Scientist: The target is a nucleoside triphosphate pyrophosphohydrolase, or possibly one domain of it. Its site combines a helix with neighboring strands and loops, and a 70-residue helical minibinder is set against it.

Target sequence: MGINSFNDLISNVIVWAREKNLLQKDNAFKQAIKTEEELGEMKIHIYMQQQGIKQYVKNGKIVNVDDAIKDDIGDQLVTLIIQCEQQGTSFYECLEIAWNEIKDRTGKTVNGTFIKD

Starting binder: SEEESKAIGELFMAGVMTVLDYVEAGDRKKTREALLFYNAKMKEAAKTNKDALINYEAFDIFYDKLMPKL

Here is the predicted structure of the unmutated complex.
Amino acid sequence: MGINSFNDLISNVIVWAREKNLLQKDNAFKQAIKTEEELGEMKIHIYMQQQGIKQYVKNGKIVNVDDAIKDDIGDQLVTLIIQCEQQGTSFYECLEIAWNEIKDRTGKTVNGTFIKD
Amino acid sequence: SEEESKAIGELFMAGVMTVLDYVEAGDRKKTREALLFYNAKMKEAAKTNKDALINYEAFDIFYDKLMPKL
């Protein structure tokens, strides 16, 4: 078991999704719903974390809240990688577009939200 | 049992999700009602099940932190 590069992980997700017949453009809306579900789970786990809840039981297994947040982040990333393929683009292209848009942005953080000028 | 274990997890998540939804909506009355309802349900389940006790203790932290603010 070697250490996977970031690009290896993305490629593995794409191969997996292709084998599961998930890369079809017609699935794009359902994929967006999946992303929303994972975001919802992450929000709940973050709220638990902020209240000091460290663990709970689901399906007979102890769920560590901090670990669950990492899982939620990863699950969202997987859904977004799949969406990129469905849209005929790549995770790299989308991230690069976003970075180029924000790299020179100025503003202030207000109540935990960055408000641009 | 497998069915019981699933129900215990579902009750906990339903409780947290329901309360969070009402908090985000700003509905203090429904938030209070949901906290009371789910805290009682989990407390009852905790009498006979160790996993339910873990979940009740977790939800009770949530209840104790939030209820005074309502």

Colleague: Every structure and outcome here is computed from models of the interface, not measured. Binder helix 1 lies against the target's helical Ile44, Tyr47 and Met48, while helix 3 reaches the target strand at Val57.

Scientist: Mutations are in the binder, each tried on the current lead. Asn55, in helix 3, touches target Val57 and hydrogen-bonds to its backbone. Give me a call on N55Q: keep, cut, or indifferent?

Colleague: Cut; predicted binding worsens, and no reliable pose emerges. Glutamine retains the amide, but its extra carbon probably misplaces the hydrogen bond.

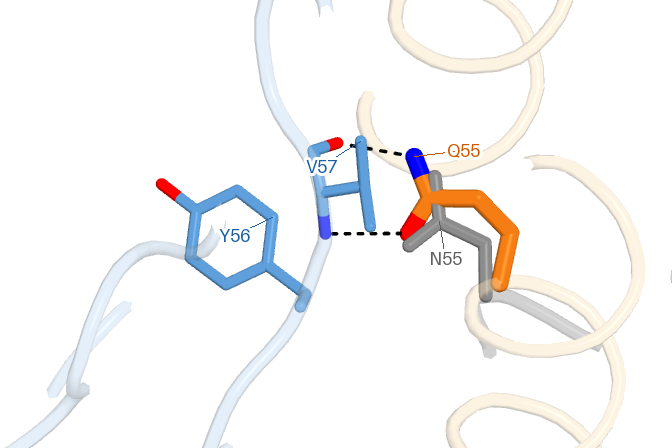
N55Q, with the old side chain gray, the new one orange, and target Tyr56 and Val57 blue. In every panel, a dashed line is a polar contact in that particular model; some don't hold up in repeat predictions, and the text doesn't count them.

Scientist: Phe62, in helix 3, rests against target Tyr47 and Gln51. True or false: F62I weakens predicted binding.

Colleague: False, it is predicted to bind far more strongly and becomes the current lead. Isoleucine keeps both contacts and adds target Ile53, while binder Val16 gains target Tyr47 and binder Ala58 gains target Ile53. The smaller side chain may let the helices settle closer to the target.

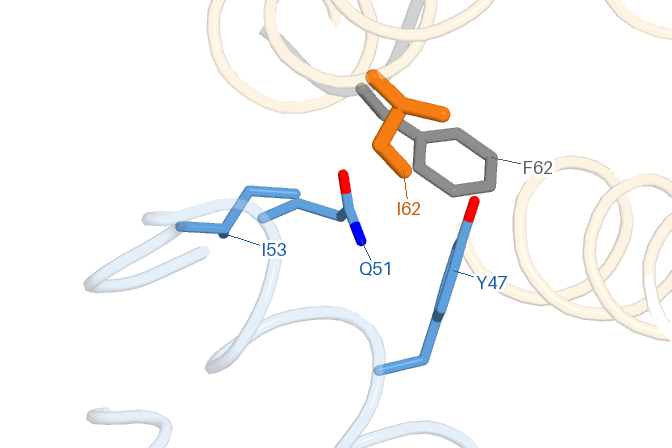
F62I beside target Tyr47, Gln51 and Ile53.

Scientist: Thr48, in helix 2, has no lasting target contact. After T48N, does the modelled binder attach better?

Colleague: No, it is expected to attach about as before, so threonine stays. Asparagine also makes no regular contact, which probably explains this.

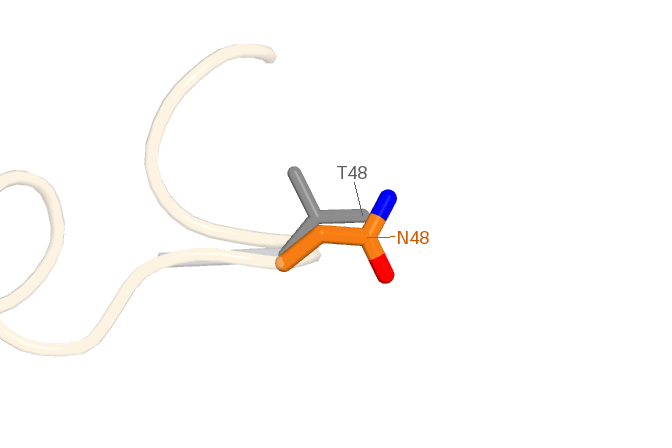
T48N, with no target residue near enough to draw.

Scientist: N55F replaces the asparagine bonded to target Val57. Classify its predicted effect: affinity-enhancing, affinity-reducing, or neutral.

Colleague: Strongly affinity-reducing in the prediction, with the binder's placement uncertain. Phenylalanine's side chain cannot form that hydrogen bond and may crowd the strand.

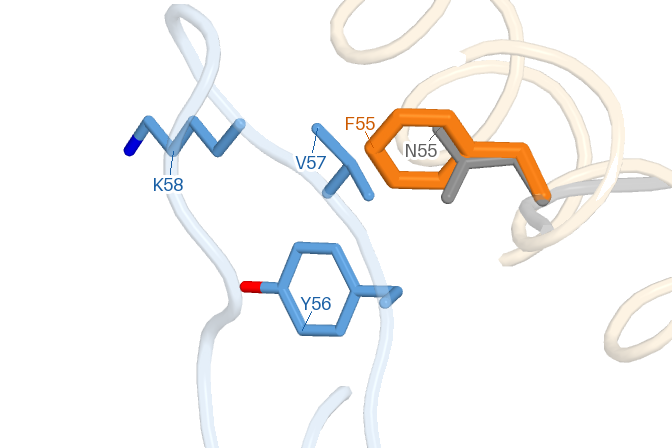
N55F laid onto the earlier design's pose, with target Tyr56, Val57 and Lys58.

Scientist: Glu24, in helix 1, forms a salt bridge with target Lys43, and binder Asn55 holds target Val57. Would E24Q with N55W disrupt modelled binding?

Colleague: Yes, predicted binding is badly disrupted, leaving no dependable pose. Glutamine lacks the charge, and tryptophan is much bulkier than asparagine. The earlier substitutions make N55W a suspect, but this trial cannot divide the blame.

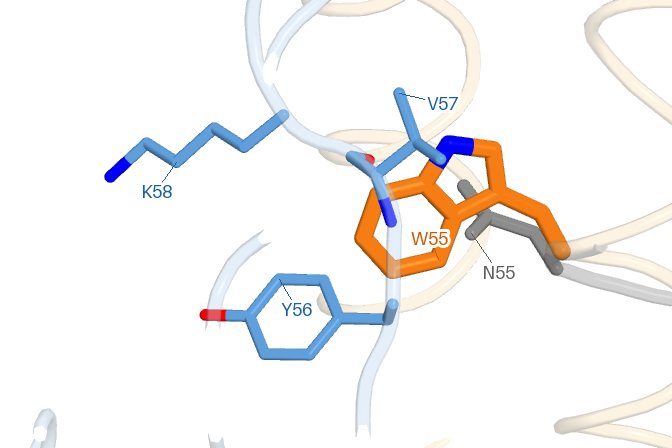
N55W laid onto the earlier design's pose, with target Tyr56, Val57 and Lys58.

Scientist: In helix 1, Met17 contacts target Ile44 and Val23 grazes target Tyr47. Your call on M17I with V23F: keep, cut, or indifferent?

Colleague: Cut; computed binding worsens. Binder Ile17 still meets target Ile44, Phe23 finds no lasting partner, and Glu24 loses its salt bridge. The pair may shift helix 1, though neither mutation is isolated.

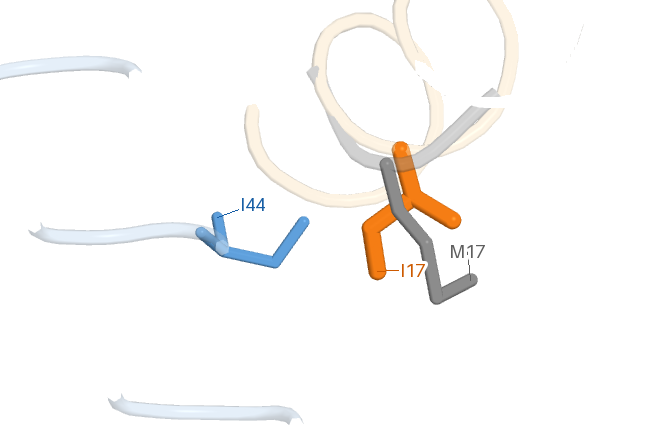
M17I beside target Ile44.

Scientist: V23A changes that same light touch on target Tyr47, and I54Y replaces a helix 3 residue lying against target Val57. True or false: together they weaken predicted binding.

Colleague: True, it is predicted to be much weaker. Tyrosine keeps the Val57 contact and binder Ser5 gains target Asn59, but the salt bridge to target Lys43 disappears. That suggests a shifted binder, which either mutation could cause.

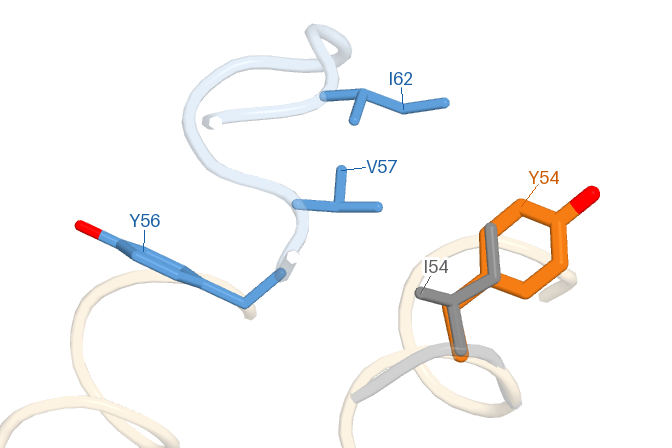
I54Y beside target Tyr56, Val57 and Ile62.

Scientist: Binder Met17 sits against target Ile44. After M17K alone, is the binder expected to attach better?

Colleague: Yes, it attaches better in the model and becomes the current lead. Lysine still touches Ile44. Its flexible carbon chain may cover that residue while its charge reaches water, but the contacts alone don't explain the gain.

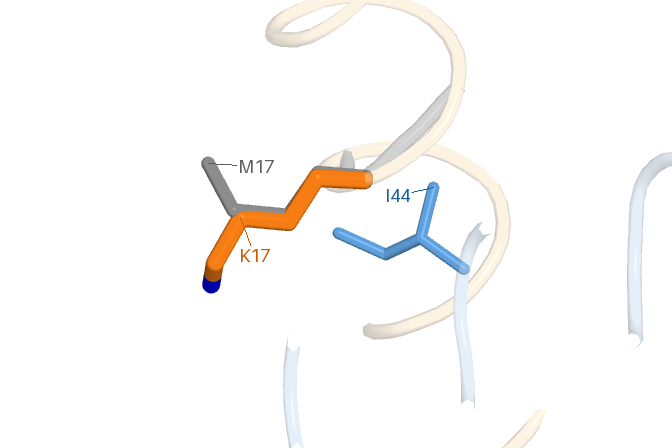
M17K beside target Ile44.

Scientist: Phe37, in helix 2, makes no consistent target contact. How would you classify F37Y?

Colleague: Neutral for predicted affinity, so phenylalanine stays. Tyrosine doesn't engage the target either, so its hydroxyl presumably has little to add.

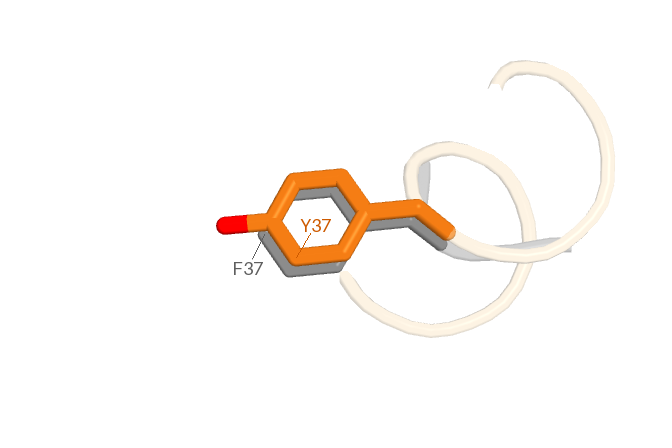
F37Y, with no target residue near enough to draw.

Scientist: Val19, in helix 1, brushes target Tyr47, and Asp51, in helix 3, leans on target Val57. Would V19W with D51Q disrupt modelled binding?

Colleague: Yes, severely in the prediction, and the binder has no clear placement. Tryptophan may be too large there, but the change at binder position 51 could also contribute.

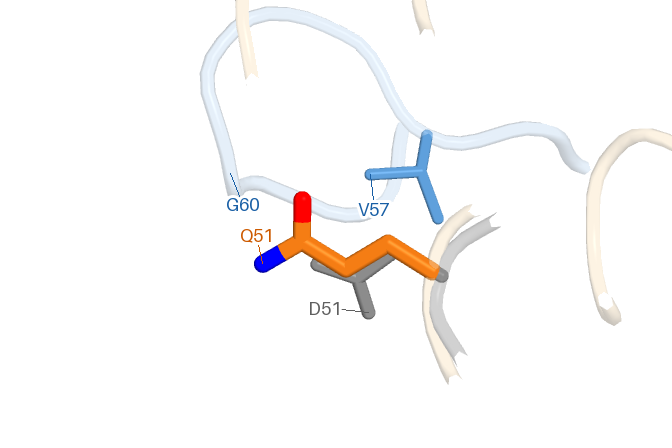
D51Q beside target Val57 and Gly60.

Scientist: E24P replaces the glutamate paired with target Lys43. Keep, cut, or indifferent?

Colleague: Cut; predicted binding worsens. Proline makes no stable target contact. The lost salt bridge is a likely cause, and proline may also distort helix 1.

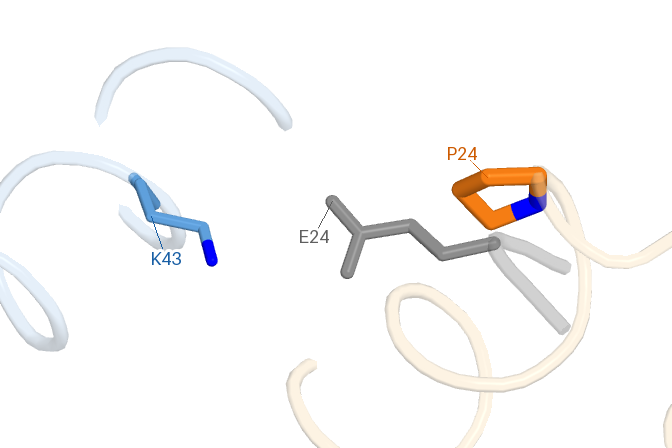
E24P beside target Lys43.

Scientist: In helix 3, Asn55 and Lys65 hydrogen-bond to the target backbone at Val57 and Gln51, respectively. True or false: N55Y with K65N weakens predicted binding.

Colleague: True, it is computed to be far weaker, without a trustworthy pose. Tyrosine may crowd the strand and asparagine may fall short of target Gln51, but their effects aren't separated.

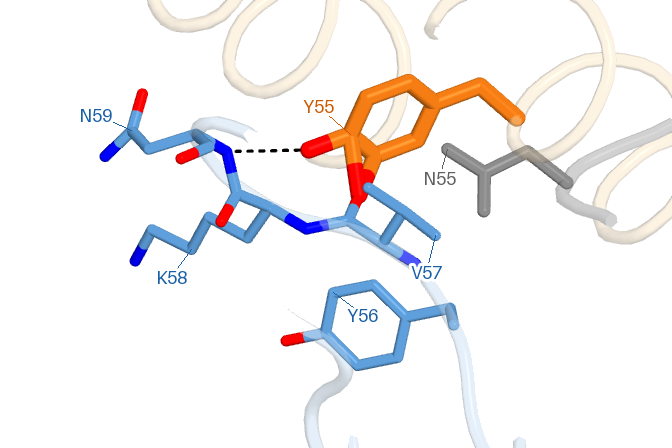
N55Y beside target Tyr56, Val57, Lys58 and Asn59.

Scientist: Binder Ile54 touches target Val57. Does I54F make the modelled binder attach better?

Colleague: No, predicted attachment is about as before, so isoleucine stays. Phenylalanine spreads across target Gln55, Tyr56 and Val57, while binder Ala58 loses target Ile53. Gain and loss may cancel.

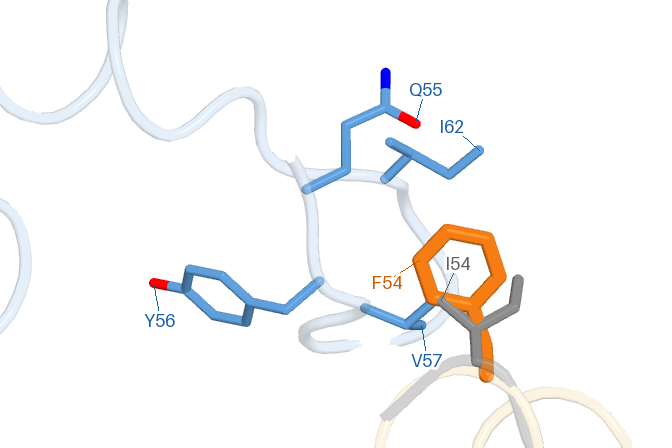
I54F beside target Gln55, Tyr56, Val57 and Ile62.

Scientist: Ile61, in helix 3, lies against target Ile53. Classify I61K: enhancing, reducing, or neutral for predicted affinity?

Colleague: Neutral in the model, and it isn't carried forward. Lysine hydrogen-bonds to the backbone of target Gly52, perhaps compensating for the lost hydrophobic contact.

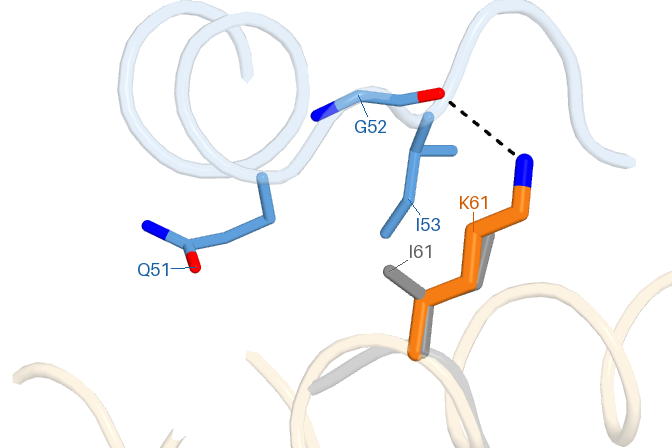
I61K beside target Gln51, Gly52 and Ile53.

Scientist: Binder Ile54 meets target Val57, and binder Ile62 sits among target Tyr47, Gln51 and Ile53. Would I54L with I62K disrupt modelled binding?

Colleague: Yes, predicted binding falls sharply and the pose becomes uncertain. Placing a charge in that largely hydrophobic patch is plausibly costly, although leucine's different shape may matter too.

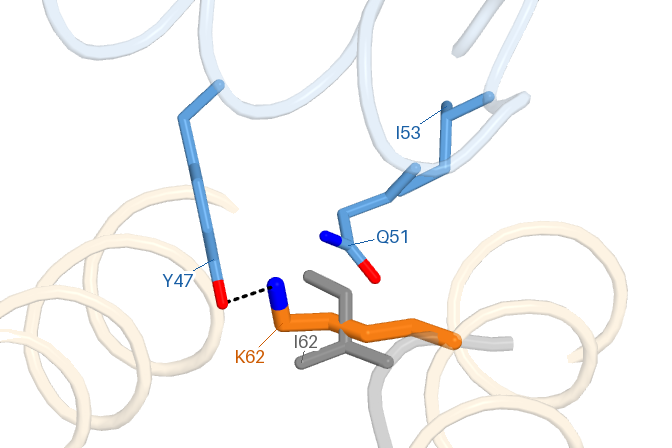
I62K beside target Tyr47, Gln51 and Ile53.

Scientist: Binder Asp51 contacts target Val57. What's your call on D51F?

Colleague: Cut; computed binding worsens, although phenylalanine touches both target Val57 and Gly60. The contacts don't explain the decline; this spot may simply suit a small polar residue.

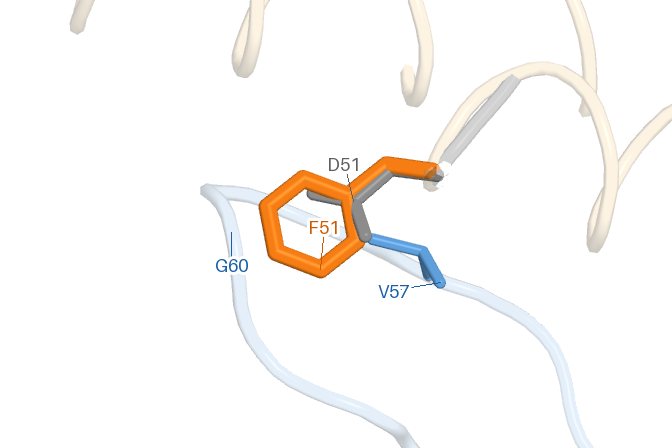
D51F beside target Val57 and Gly60.

Scientist: In helix 1, Ser5 touches target Asn59 and hydrogen-bonds to the backbone of target Gly60, while Leu20 covers target Lys43, Ile44 and Tyr47. True or false: S5D with L20M weakens predicted binding.

Colleague: False, it is predicted to bind more strongly and becomes the current lead. Aspartate touches target Asn59 and Gly60 without the hydrogen bond, and methionine keeps leucine's partners. Binder Ile62 loses target Tyr47, and binder Lys65 loses its bond to the backbone of target Gln51. Flexible methionine may fit better, but the contacts don't explain the gain, and neither mutation can take sole credit.

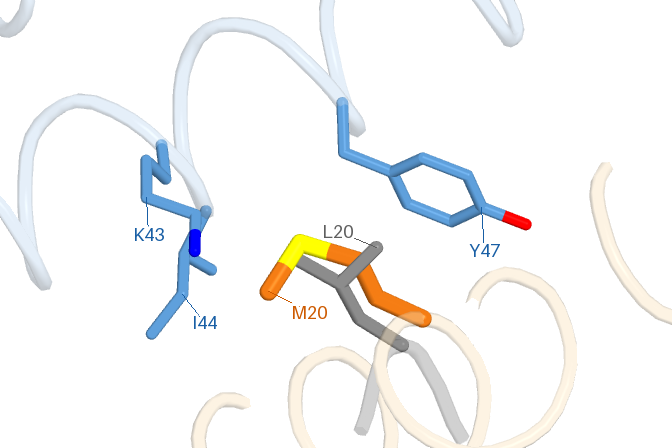
L20M beside target Lys43, Ile44 and Tyr47.

Scientist: Which design ranks best overall?

Colleague: The one carrying S5D, M17K, L20M and F62I. It is predicted to bind far better than the start, with a confidently modelled interface.

Its sequence: SEEEDKAIGELFMAGVKTVMDYVEAGDRKKTREALLFYNAKMKEAAKTNKDALINYEAFDIIYDKLMPKL

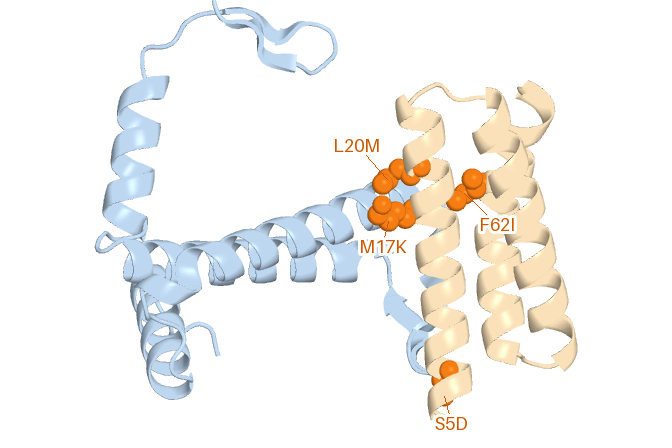
The whole final complex, with the target pale blue, the binder pale orange, and side chains that differ from the start as orange spheres.

Scientist: What does this target want from a binder?

Colleague: The predictions favor a hydrophobic face on helix 1, with binder Phe12, Met13 and Val16 covering target Ile44, Met48 and Tyr56. Long, flexible side chains suit the region around target Ile44: lysine at 17, and methionine at 20, the latter tried only alongside aspartate at 5.

On helix 3, they favor asparagine at 55 for the backbone of target Val57, flanked by binder Asp51 and Ile54, and compact isoleucine at 62 beside target Gln51 and Ile53. Binder Ala58 and Ile61 also meet target Ile53, and binder Lys65 hydrogen-bonds to target Gln51. Phenylalanine at 54, lysine at 61 and the helix 2 mutations are tolerated without benefit.

They disfavor longer or aromatic side chains at 55, phenylalanine at 51 or 62, and proline at 24, although the Glu24 salt bridge is not among the final contacts. Lysine at 62 and bulky rings at 19 or 23 also look risky, but that evidence comes only from paired mutations.